# Nanobody variants against a protein adenylyltransferase

Target, a protein adenylyltransferase (possibly one domain of it): MTLNDATNRAAGDYAAGGSDVRQLIEVADRDPHDAASGVFARTVLLAERGWAPTGDLSELQAIHRALFDGVYGDAGLLRTKDVKDHSTQRDAASDSGDESGRDEDPEAFFPAGLIDTGAMNISTELSEKRNLRNLDRDDFTRGLAKIYDELGYLHPFKGGNAMVLRIFASRLAHDAGWDLDWGLVSRQDYKQAKRLAYTGDISGFEKLFAAIQRPANPTRVFLIAGWDQGPAH

Starting nanobody (VHH): QLQLVESGGGLVQAGGSLRLSCTASGSTPFMGWFRQGPGKEREFVAVIFIRRGSKYYVDSVKGRFTISRDNAKNTLYLQMNSLKSEDTAVYYCAAAGVGDDDEFDYWGKGTRVTVSS

The predicted pose of the binder on its target:
């Protein structure tokens, strides 16, 4: 996330204790063409205030609203159209020895007409697994990988899904005793994990989370290292 | 053109079980079951995403119904256990179409399930 100069200075003033988050948002919103600065300021506010950890679609919508209200017109609103996931498409030129993947259609995200149903199924599964609490490391990693993949496939918003999902996953992990270092995620490994998951194989995500998962620092609440550096969606 | 043919409906006592089948004439990215009870609108029951293997259910049937697919036979199943009188309905097999919209474009003619008390 690249911030404009005024927002960078305001962020420095905030971090030094010389201003509050309201001032950071005011500065970030001066340039409506720079959505990244506006979203950054709102992530700082979200970290200060927190949100209700309901473990369901309403939590995802609340996070999305907090990040994008005043930046995009669809903050907190579910998508109504079916969309394709282009992030898993192979480059035919770089895969010249494999013609079977050359003309592959992009994978579809979850059907828009079923988003409420899909979200209900996922939140019920998470509740039945007691929000992944009281699990050993390996059981937590497998459970997180499954929930993360399902929510990524659900893809409930027009945009910003990856940021919302990382924030949700980090909150879920933290409450279960784990922190996630998203800065360690390579884009290539993430794409491969998604390709495998579209065939029903979540082992790519299991390896990814095993590599970035750390025991939680009980005095930290939400500051997610490198969350803005995660794979785009 | 995808054709869907349901079978397995019938009369069953409350608490009993039935298995519905749906044979598809071709491939599709996802298939599901809907039902329409007497005097009610058609409602979603379950969906399976063929390649991923993921399955989703309406709340009223979770834990009692299981959707599955035999890829070799191109056949979709709905195993219905612990049946209740409110499960009485015509059950429809449905499948995604091809093209820009990933919606249920193909429908079977339905198979009747009656659950007696």
């Amino acid at each position: 996330m690249t911030l404009n100069d005024a927002t960078n200075r305001a962020a420095g003033d905030y971090a030094a204790g010389g201003s509050d988050v309201r001032q950071l948002i005011e500065v970030a919103d001066r340039d409506p063409h720079d959505a990244a600065s506006g979203v950054f300021a709102r992530t700082v506010l979200l970290a200060e205030r927190g949100w209700a950890p309901t473990g369901d679609l309403s939590e995802l919508q609340a996070i999305h609203r907090a990040l994008f209200d005043g930046v995009y017109g669809d903050a907190g609103l579910l998508r109504t159209k079916d969309v394709k996931d282009h992030s898993t498409q192979r480059d035919a030129a770089s895969d010249s020895g494999d013609e079977s993947g050359r003309d592959e259609d992009p994978e579809a995200f979850f059907p828009a007409g079923l988003i409420d149903t899909g979200a209900m199924n996922i939140s019920t599964e998470l509740s039945e697994k007691r929000n992944l609490r009281n699990l050993d490391r390996d059981d937590f990693t497998r459970g997180l990988a499954k929930i993360y993949d399902e929510l990524g496939y659900l893809h409930p918003f027009k945009g910003g899904n990856a940021m919302v999902l990382r924030i949700f996953a980090s909150r879920l992990a933290h409450d279960a005793g784990w922190d996630l270092d998203w800065g360690l995620v390579s884009r290539q490994d993430y794409k491969q994990a998604k390709r495998l998951a579209y065939t029903g194989d979540i082992s790519g995500f299991e390896k990814l989370f095993a590599a970035i998962q750390r025991p939680a620092n009980p005095t930290r609440v939400f500051l997610i290292a490198g969350w803005d550096q995660g794979p785009a969606h | 053109q995808l054709q869907l043919v349901e079978s397995g409906g019938g009369l069953v006592q409350a608490g009993g079980s039935l298995r519905l089948s749906c044979t598809a004439s071709g491939s599709t990215p996802f298939m599901g079951w809907f039902r329409q009870g007497p005097g009610k609108e058609r409602e979603f029951v379950a969906v399976i995403f063929i390649r991923r293997g993921s399955k989703y259910y309406v709340d009223s049937v979770k834990g009692r119904f299981t959707i599955s697919r035999d890829n070799a036979k191109n056949t979709l199943y709905l195993q219905m256990n612990s049946l209740k009188s409110e499960d009485t309905a015509v059950y429809y097999c449905a499948a995604a179409g091809v093209g820009d919209d990933d919606e249920f474009d193909y429908w079977g003619k339905g198979t009747r399930v009656t659950v007696s008390s």

Residues are numbered sequentially along each chain, not by an antibody scheme. All binding effects described here are estimated from structural models, and none has been tested in an experiment.

The site spans loops and helices of the target. Phe110, Pro111, Leu114, Tyr153 and Tyr198 offer nonpolar and aromatic surface, while Asp82, Glu107 and Asp149 carry negative charge and Lys84 carries positive charge.

The starting binder meets the uncharged surface with Phe30, Phe44, Phe49 and Tyr56. Its Arg51 and Arg52 form salt bridges with target Glu107 and Asp149, respectively. An acidic stretch of its third binding loop lies near target Asp82 and Lys84.

## Round 1: R52Y/S54G

What happens when binder Arg52 becomes tyrosine and Ser54 becomes glycine?

Result: The variant is predicted to bind far worse, and the starting design remains the running best. Before the change, Arg52 pairs with target Asp149, rests against Tyr153 and Tyr198, and hydrogen-bonds to the backbone of Ala197. Binder Ser54 only grazes target Tyr153.

The variant cannot be placed reliably, so its contacts are unknown. Tyrosine has no positive charge to offer the aspartate, which is a likely cause, though glycine may also loosen the loop.

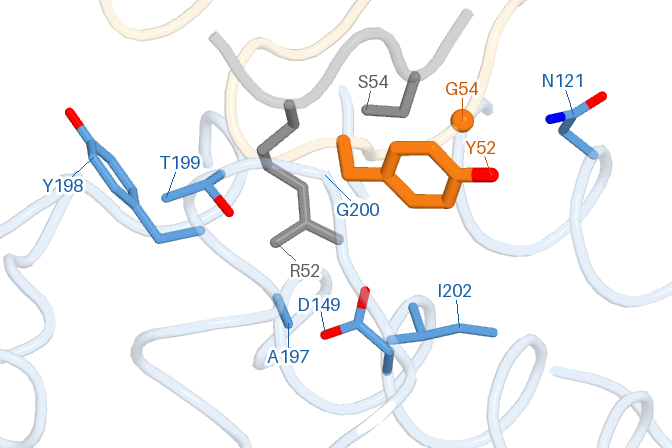
R52Y/S54G near target Asp149, Ala197 and Tyr198, with old side chains in gray, new ones in orange and target residues in blue. Each close-up shows one of several predicted models, with close polar atoms joined by dashes; only those that persist from model to model count as bonds in the text.

## Round 2: A96R

How does the binder fare with arginine in place of Ala96, at the base of its third loop?

Result: The prediction is about level with the running best, and the replacement is not kept. Alanine has no consistent contact with the target, and arginine only brushes target Ala108. Elsewhere, binder Phe104 settles against target Leu114, while binder Asp102 loses a backbone hydrogen bond to target Asp82. The gain and the loss may offset each other.

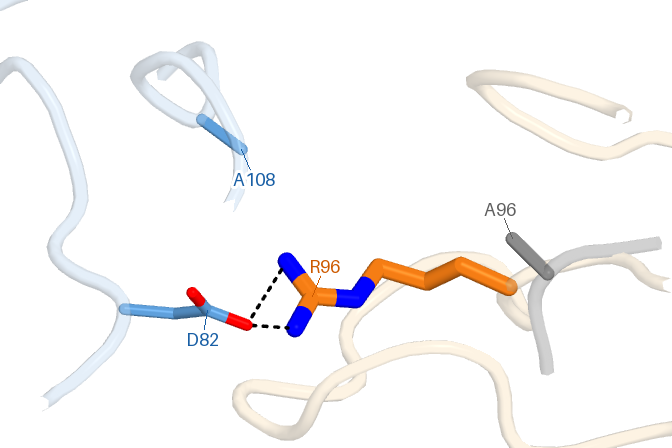
A96R with target Asp82 and Ala108.

## Round 3: Y56R/F104W

What follows from changing binder Tyr56 to arginine and Phe104 to tryptophan?

Result: The calculation strongly disfavors the pair, so the starting design stays. Tyr56 lies against target Phe110, Gly118 and Asn121, whereas Phe104 has only marginal contact with target Leu114. No dependable arrangement emerges for the variant.

A flat ring suits the surface left open by a helical glycine, and a flexible, charged arginine may fit there poorly. The extra bulk of tryptophan could also contribute.

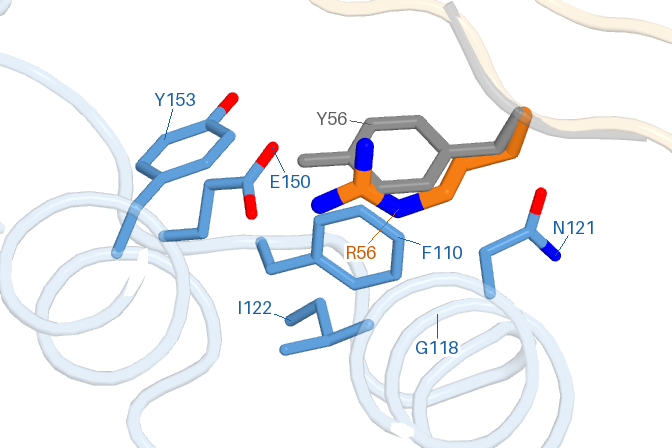
Y56R laid onto the earlier design's pose, with target Phe110, Gly118, Asn121 and Ile122.

## Round 4: F30Y

What does a hydroxyl do when added to Phe30, in the binder's first loop?

Result: This variant comes out ahead in the prediction, and F30Y is carried forward. Tyrosine rests on target Pro111 as phenylalanine does, preserving a commonly favorable pairing of an aromatic ring with proline.

The contacts that change are in the third loop. Binder Glu103 now lies against target Gly113 and hydrogen-bonds to its backbone, and binder Phe104 packs against target Leu114. The backbone hydrogen bond from binder Asp102 to target Asp82 is lost. The hydroxyl has no evident target partner, so its benefit may be indirect.

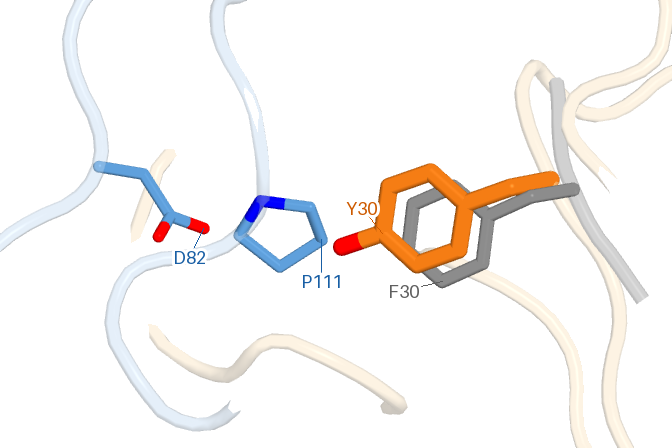
F30Y with target Asp82 and Pro111.

## Round 5: D102E/F104M

How do glutamate at binder position 102 and methionine at 104 compare with the running best?

Result: They come out far behind in the prediction, and neither is kept. In the running best, Asp102 just reaches target Asp82 and Phe104 sits against target Leu114. The variant has no trustworthy placement. A longer acid might bring like charges closer, and methionine might cover the leucine less well than a ring does, but the two effects cannot be separated.

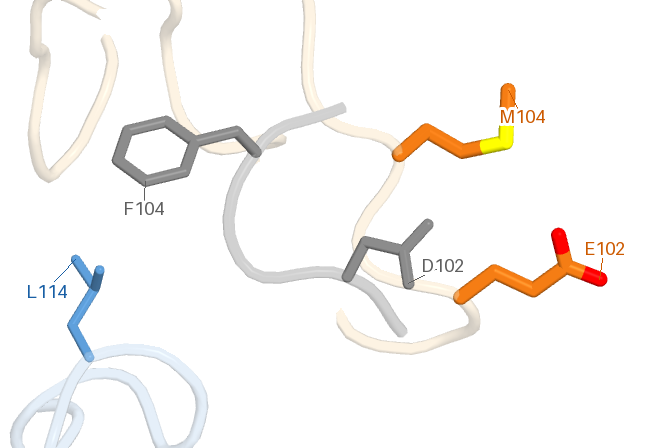
D102E/F104M laid onto the earlier design's pose, with target Leu114.

## Round 6: R51I/D102E

What if binder Arg51 becomes isoleucine while Asp102 becomes glutamate?

Result: Binding is predicted to be far worse, leaving the running best unchanged. Isoleucine cannot reproduce the salt bridge between Arg51 and target Glu107, and the model gives no reliable view of what it does instead. Losing that bridge is a plausible cause. However, D102E also appears in round 5 and may share the blame, despite the slight contact at that position.

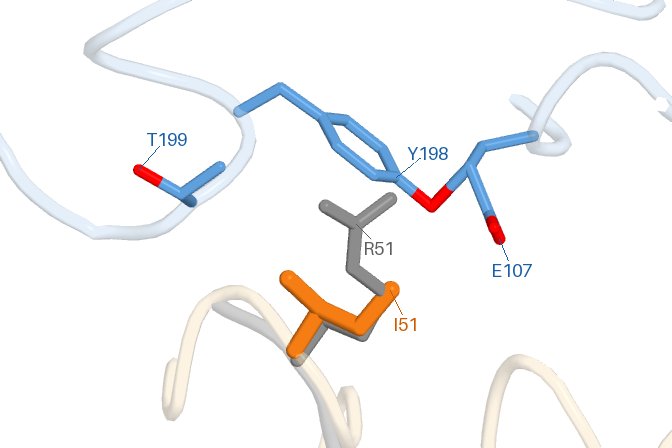
R51I with target Glu107, Tyr198 and Thr199.

## Round 7: F104Q

What is the effect of replacing binder Phe104 with glutamine?

Result: Glutamine is disfavored by the calculation, so phenylalanine stays. The ring packs against target Leu114, while the polar amide finds no lasting partner. Binder Glu103 also loses its packing and hydrogen bond with target Gly113, and a hydrogen bond between the backbones of binder Arg52 and target Tyr198 disappears. This single replacement suggests that nonpolar contact at position 104 helps seat the surrounding loop.

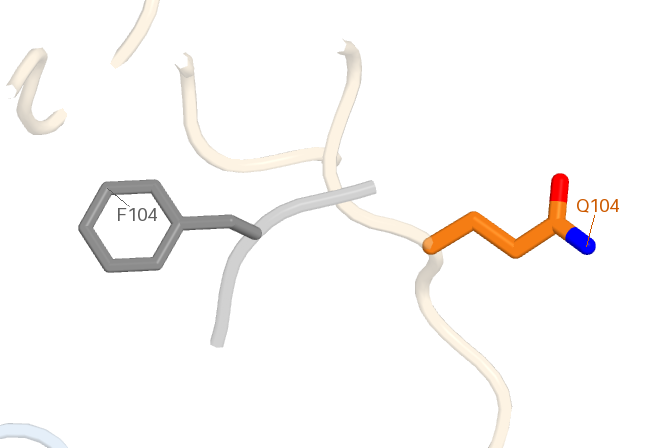
F104Q with the old binder laid onto the new pose and no target residue close enough to be drawn.

## Round 8: K55T/A96R

What happens when threonine replaces binder Lys55 and arginine replaces Ala96?

Result: The pair is predicted to bind better, and both replacements join F30Y in the running best. Neither old residue contacts the target consistently. Now Arg96 forms a salt bridge with target Asp82, and Thr55 lightly touches target Asn121. Binder Asp59 gains contact with target Met120, while binder Glu103 stops packing against target Gly113.

The new bridge is an attractive explanation, but A96R alone makes no such bridge and brings no gain in round 2. Its value may depend on Thr55 or Tyr30, or K55T may help in its own right.

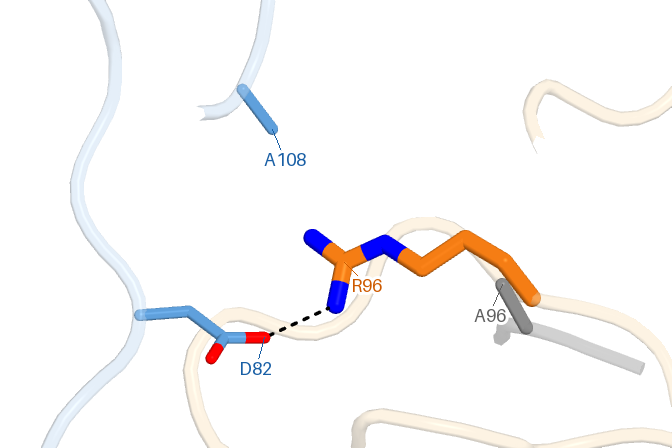
A96R with target Asp82 and Ala108.

## Round 9: D100S/D102Y

How does the binder's third loop respond to serine for Asp100 and tyrosine for Asp102?

Result: The calculation favors this variant, which becomes the running best. Both aspartates only skim target Asp82. Afterward, Ser100 has no regular contact and Tyr102 still skims that residue, while binder Asp59 loses its contact with target Met120.

These contacts do not explain the gain. Removing two negative charges near a target aspartate may ease repulsion, though neither replacement can be credited alone.

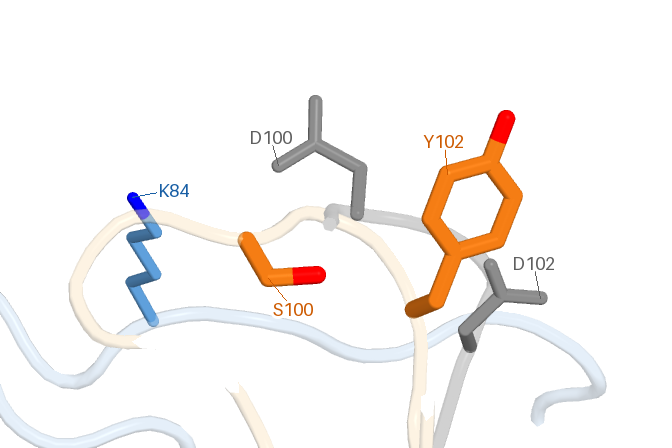
D100S/D102Y with target Lys84.

## Round 10: R52E

What does reversing the charge at binder position 52, from arginine to glutamate, do?

Result: The variant falls far behind in the prediction, and Arg52 is retained. Arginine supplies the salt bridge to target Asp149, contact with Tyr153 and Tyr198, and a hydrogen bond to the Ala197 backbone. With glutamate, the model finds no convincing bound arrangement. Because this replacement is made alone, the loss belongs to position 52, probably because an acid facing Asp149 turns attraction into repulsion.

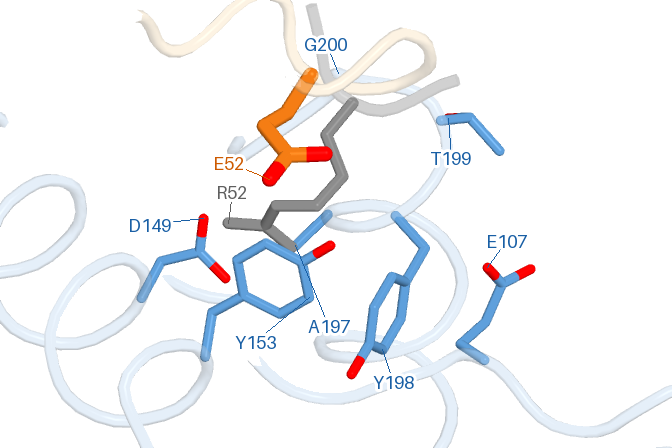
R52E with target Asp149, Tyr153, Ala197 and Tyr198.

## Round 11: R52A/Y56I

How does the design fare with alanine for binder Arg52 and isoleucine for Tyr56?

Result: It is heavily disfavored by the calculation, and the running best stands. The variant's position on the target is too uncertain to assign contacts. Alanine lacks the reach and charge to engage target Asp149, and branched isoleucine is unlikely to mimic a ring lying against target Phe110, Gly118 and Asn121. Either loss, or both, could account for the outcome.

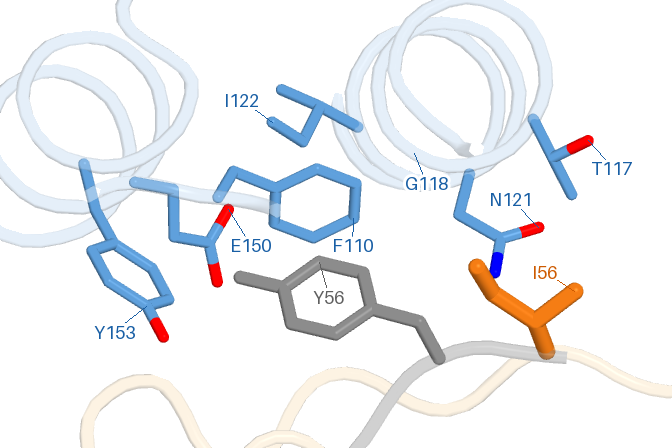
Y56I with target Phe110, Gly118, Asn121 and Ile122.

## Round 12: G99L/Y102N

What comes of changing binder Gly99 to leucine and Tyr102 to asparagine?

Result: This combination is predicted to bind worse and is set aside. Position 99 stays in faint contact with target Lys84 and Asp105, as does position 102 with target Asp82. Binder Asp59 regains target Met120, and binder Arg96 now lies near the like charge of target Lys84.

The contacts give no clear cause. Leucine may restrict a loop shape that glycine allows, but its effect is not isolated.

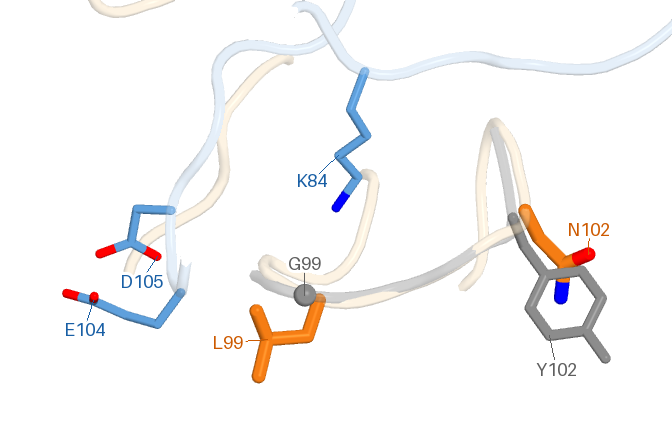
G99L/Y102N with target Lys84, Glu104 and Asp105.

## Round 13: Y102K

What if lysine takes the place of binder Tyr102?

Result: Lysine comes out ahead in the prediction and enters the running best. Like tyrosine, it makes only glancing contact with target Asp82. Binder Tyr56 adds contact with target Ile122, although binder Arg52 loses its hydrogen bond to target Ala197 and binder Arg96 sits near target Lys84.

No salt bridge appears for the lysine. It may help through longer-range attraction to this acidic part of the target, or through the small shift in packing.

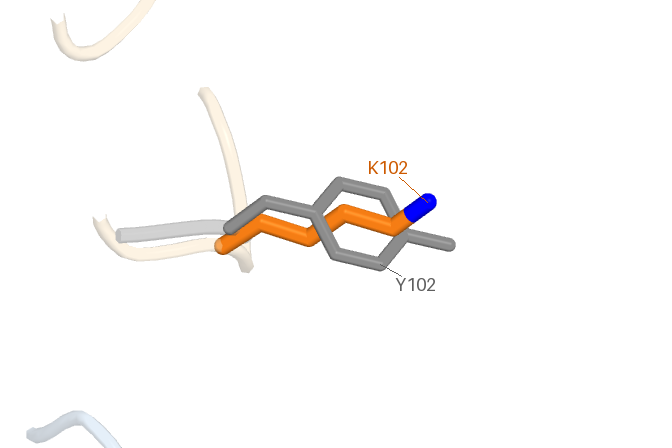
Y102K, with no target residue close enough to be drawn.

## Round 14: R51W/R52I

What happens when binder Arg51 becomes tryptophan and Arg52 becomes isoleucine?

Result: The variant is predicted to bind far worse, and both arginines stay. They form salt bridges with target Glu107 and Asp149, and Arg52 also leans on target Tyr153 and Tyr198. The variant yields no reliable complex. Nonpolar bulk presumably cannot make up for leaving two target acids without their partners.

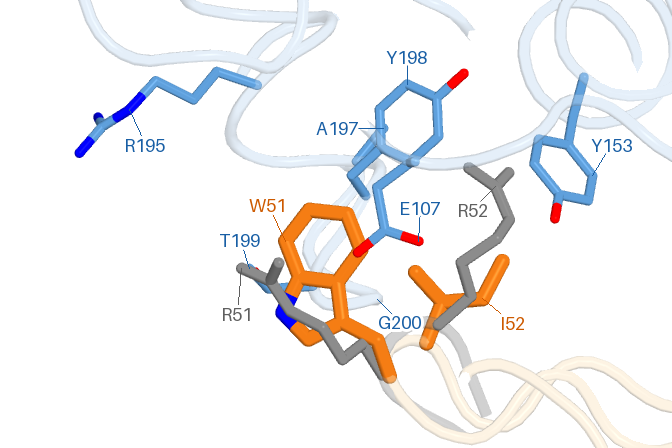
R51W/R52I laid onto the earlier design's pose, with target Glu107, Tyr153 and Tyr198.

## What does this target want from a binder?

The overall best design comes from round 13 and carries F30Y/K55T/A96R/D100S/D102K relative to the start. It is predicted to bind far better than the starting nanobody, and its interface is modeled with confidence.

Final sequence: QLQLVESGGGLVQAGGSLRLSCTASGSTPYMGWFRQGPGKEREFVAVIFIRRGSTYYVDSVKGRFTISRDNAKNTLYLQMNSLKSEDTAVYYCAARGVGSDKEFDYWGKGTRVTVSS

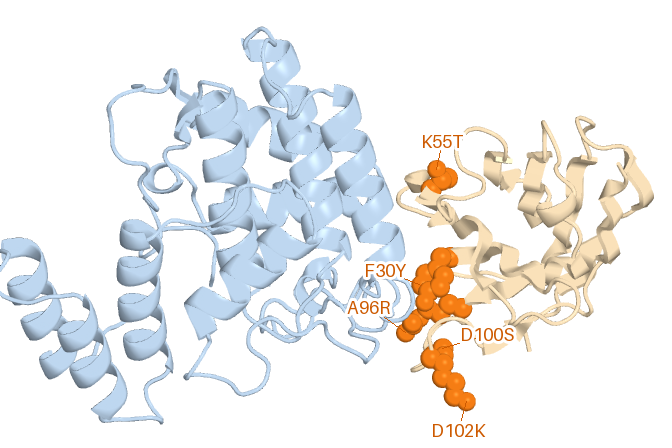
The whole final complex, with the target in pale blue, the binder in pale orange and side chains that differ from the start as orange spheres.

The predictions favor aromatic side chains across the target's uncharged surface. Binder Tyr30 meets target Pro111, and binder Tyr56 covers target Phe110, Gly118, Asn121 and Ile122. Binder Phe104 rests on target Leu114, where glutamine does worse. Three binder residues that are never varied also contribute contacts: Phe44 with target Leu114 and Thr117, Phe49 with target Phe110, Pro111 and Tyr153, and Tyr57 through a backbone hydrogen bond to target Asn121.

They also favor positive charge opposite the target's acids, with binder Arg51, Arg52 and Arg96 paired to Glu107, Asp149 and Asp82, respectively. The evidence is firmest for Arg52, since Arg51 is changed only in combination and Arg96 forms its bridge only in some backgrounds.

In the binder's third loop, the calculation prefers less acidity, with serine at 100 and lysine at 102. Glu103 nevertheless remains, hydrogen-bonding to the backbone of target Ala112 and Gly113, and the backbone of binder Gly99 bonds to target Asp105. The changes to avoid, as far as the predictions go, are an acid at 52, glutamine at 104, and combinations that remove Arg51, Arg52, Tyr56 or Gly99 or put glutamate at 102.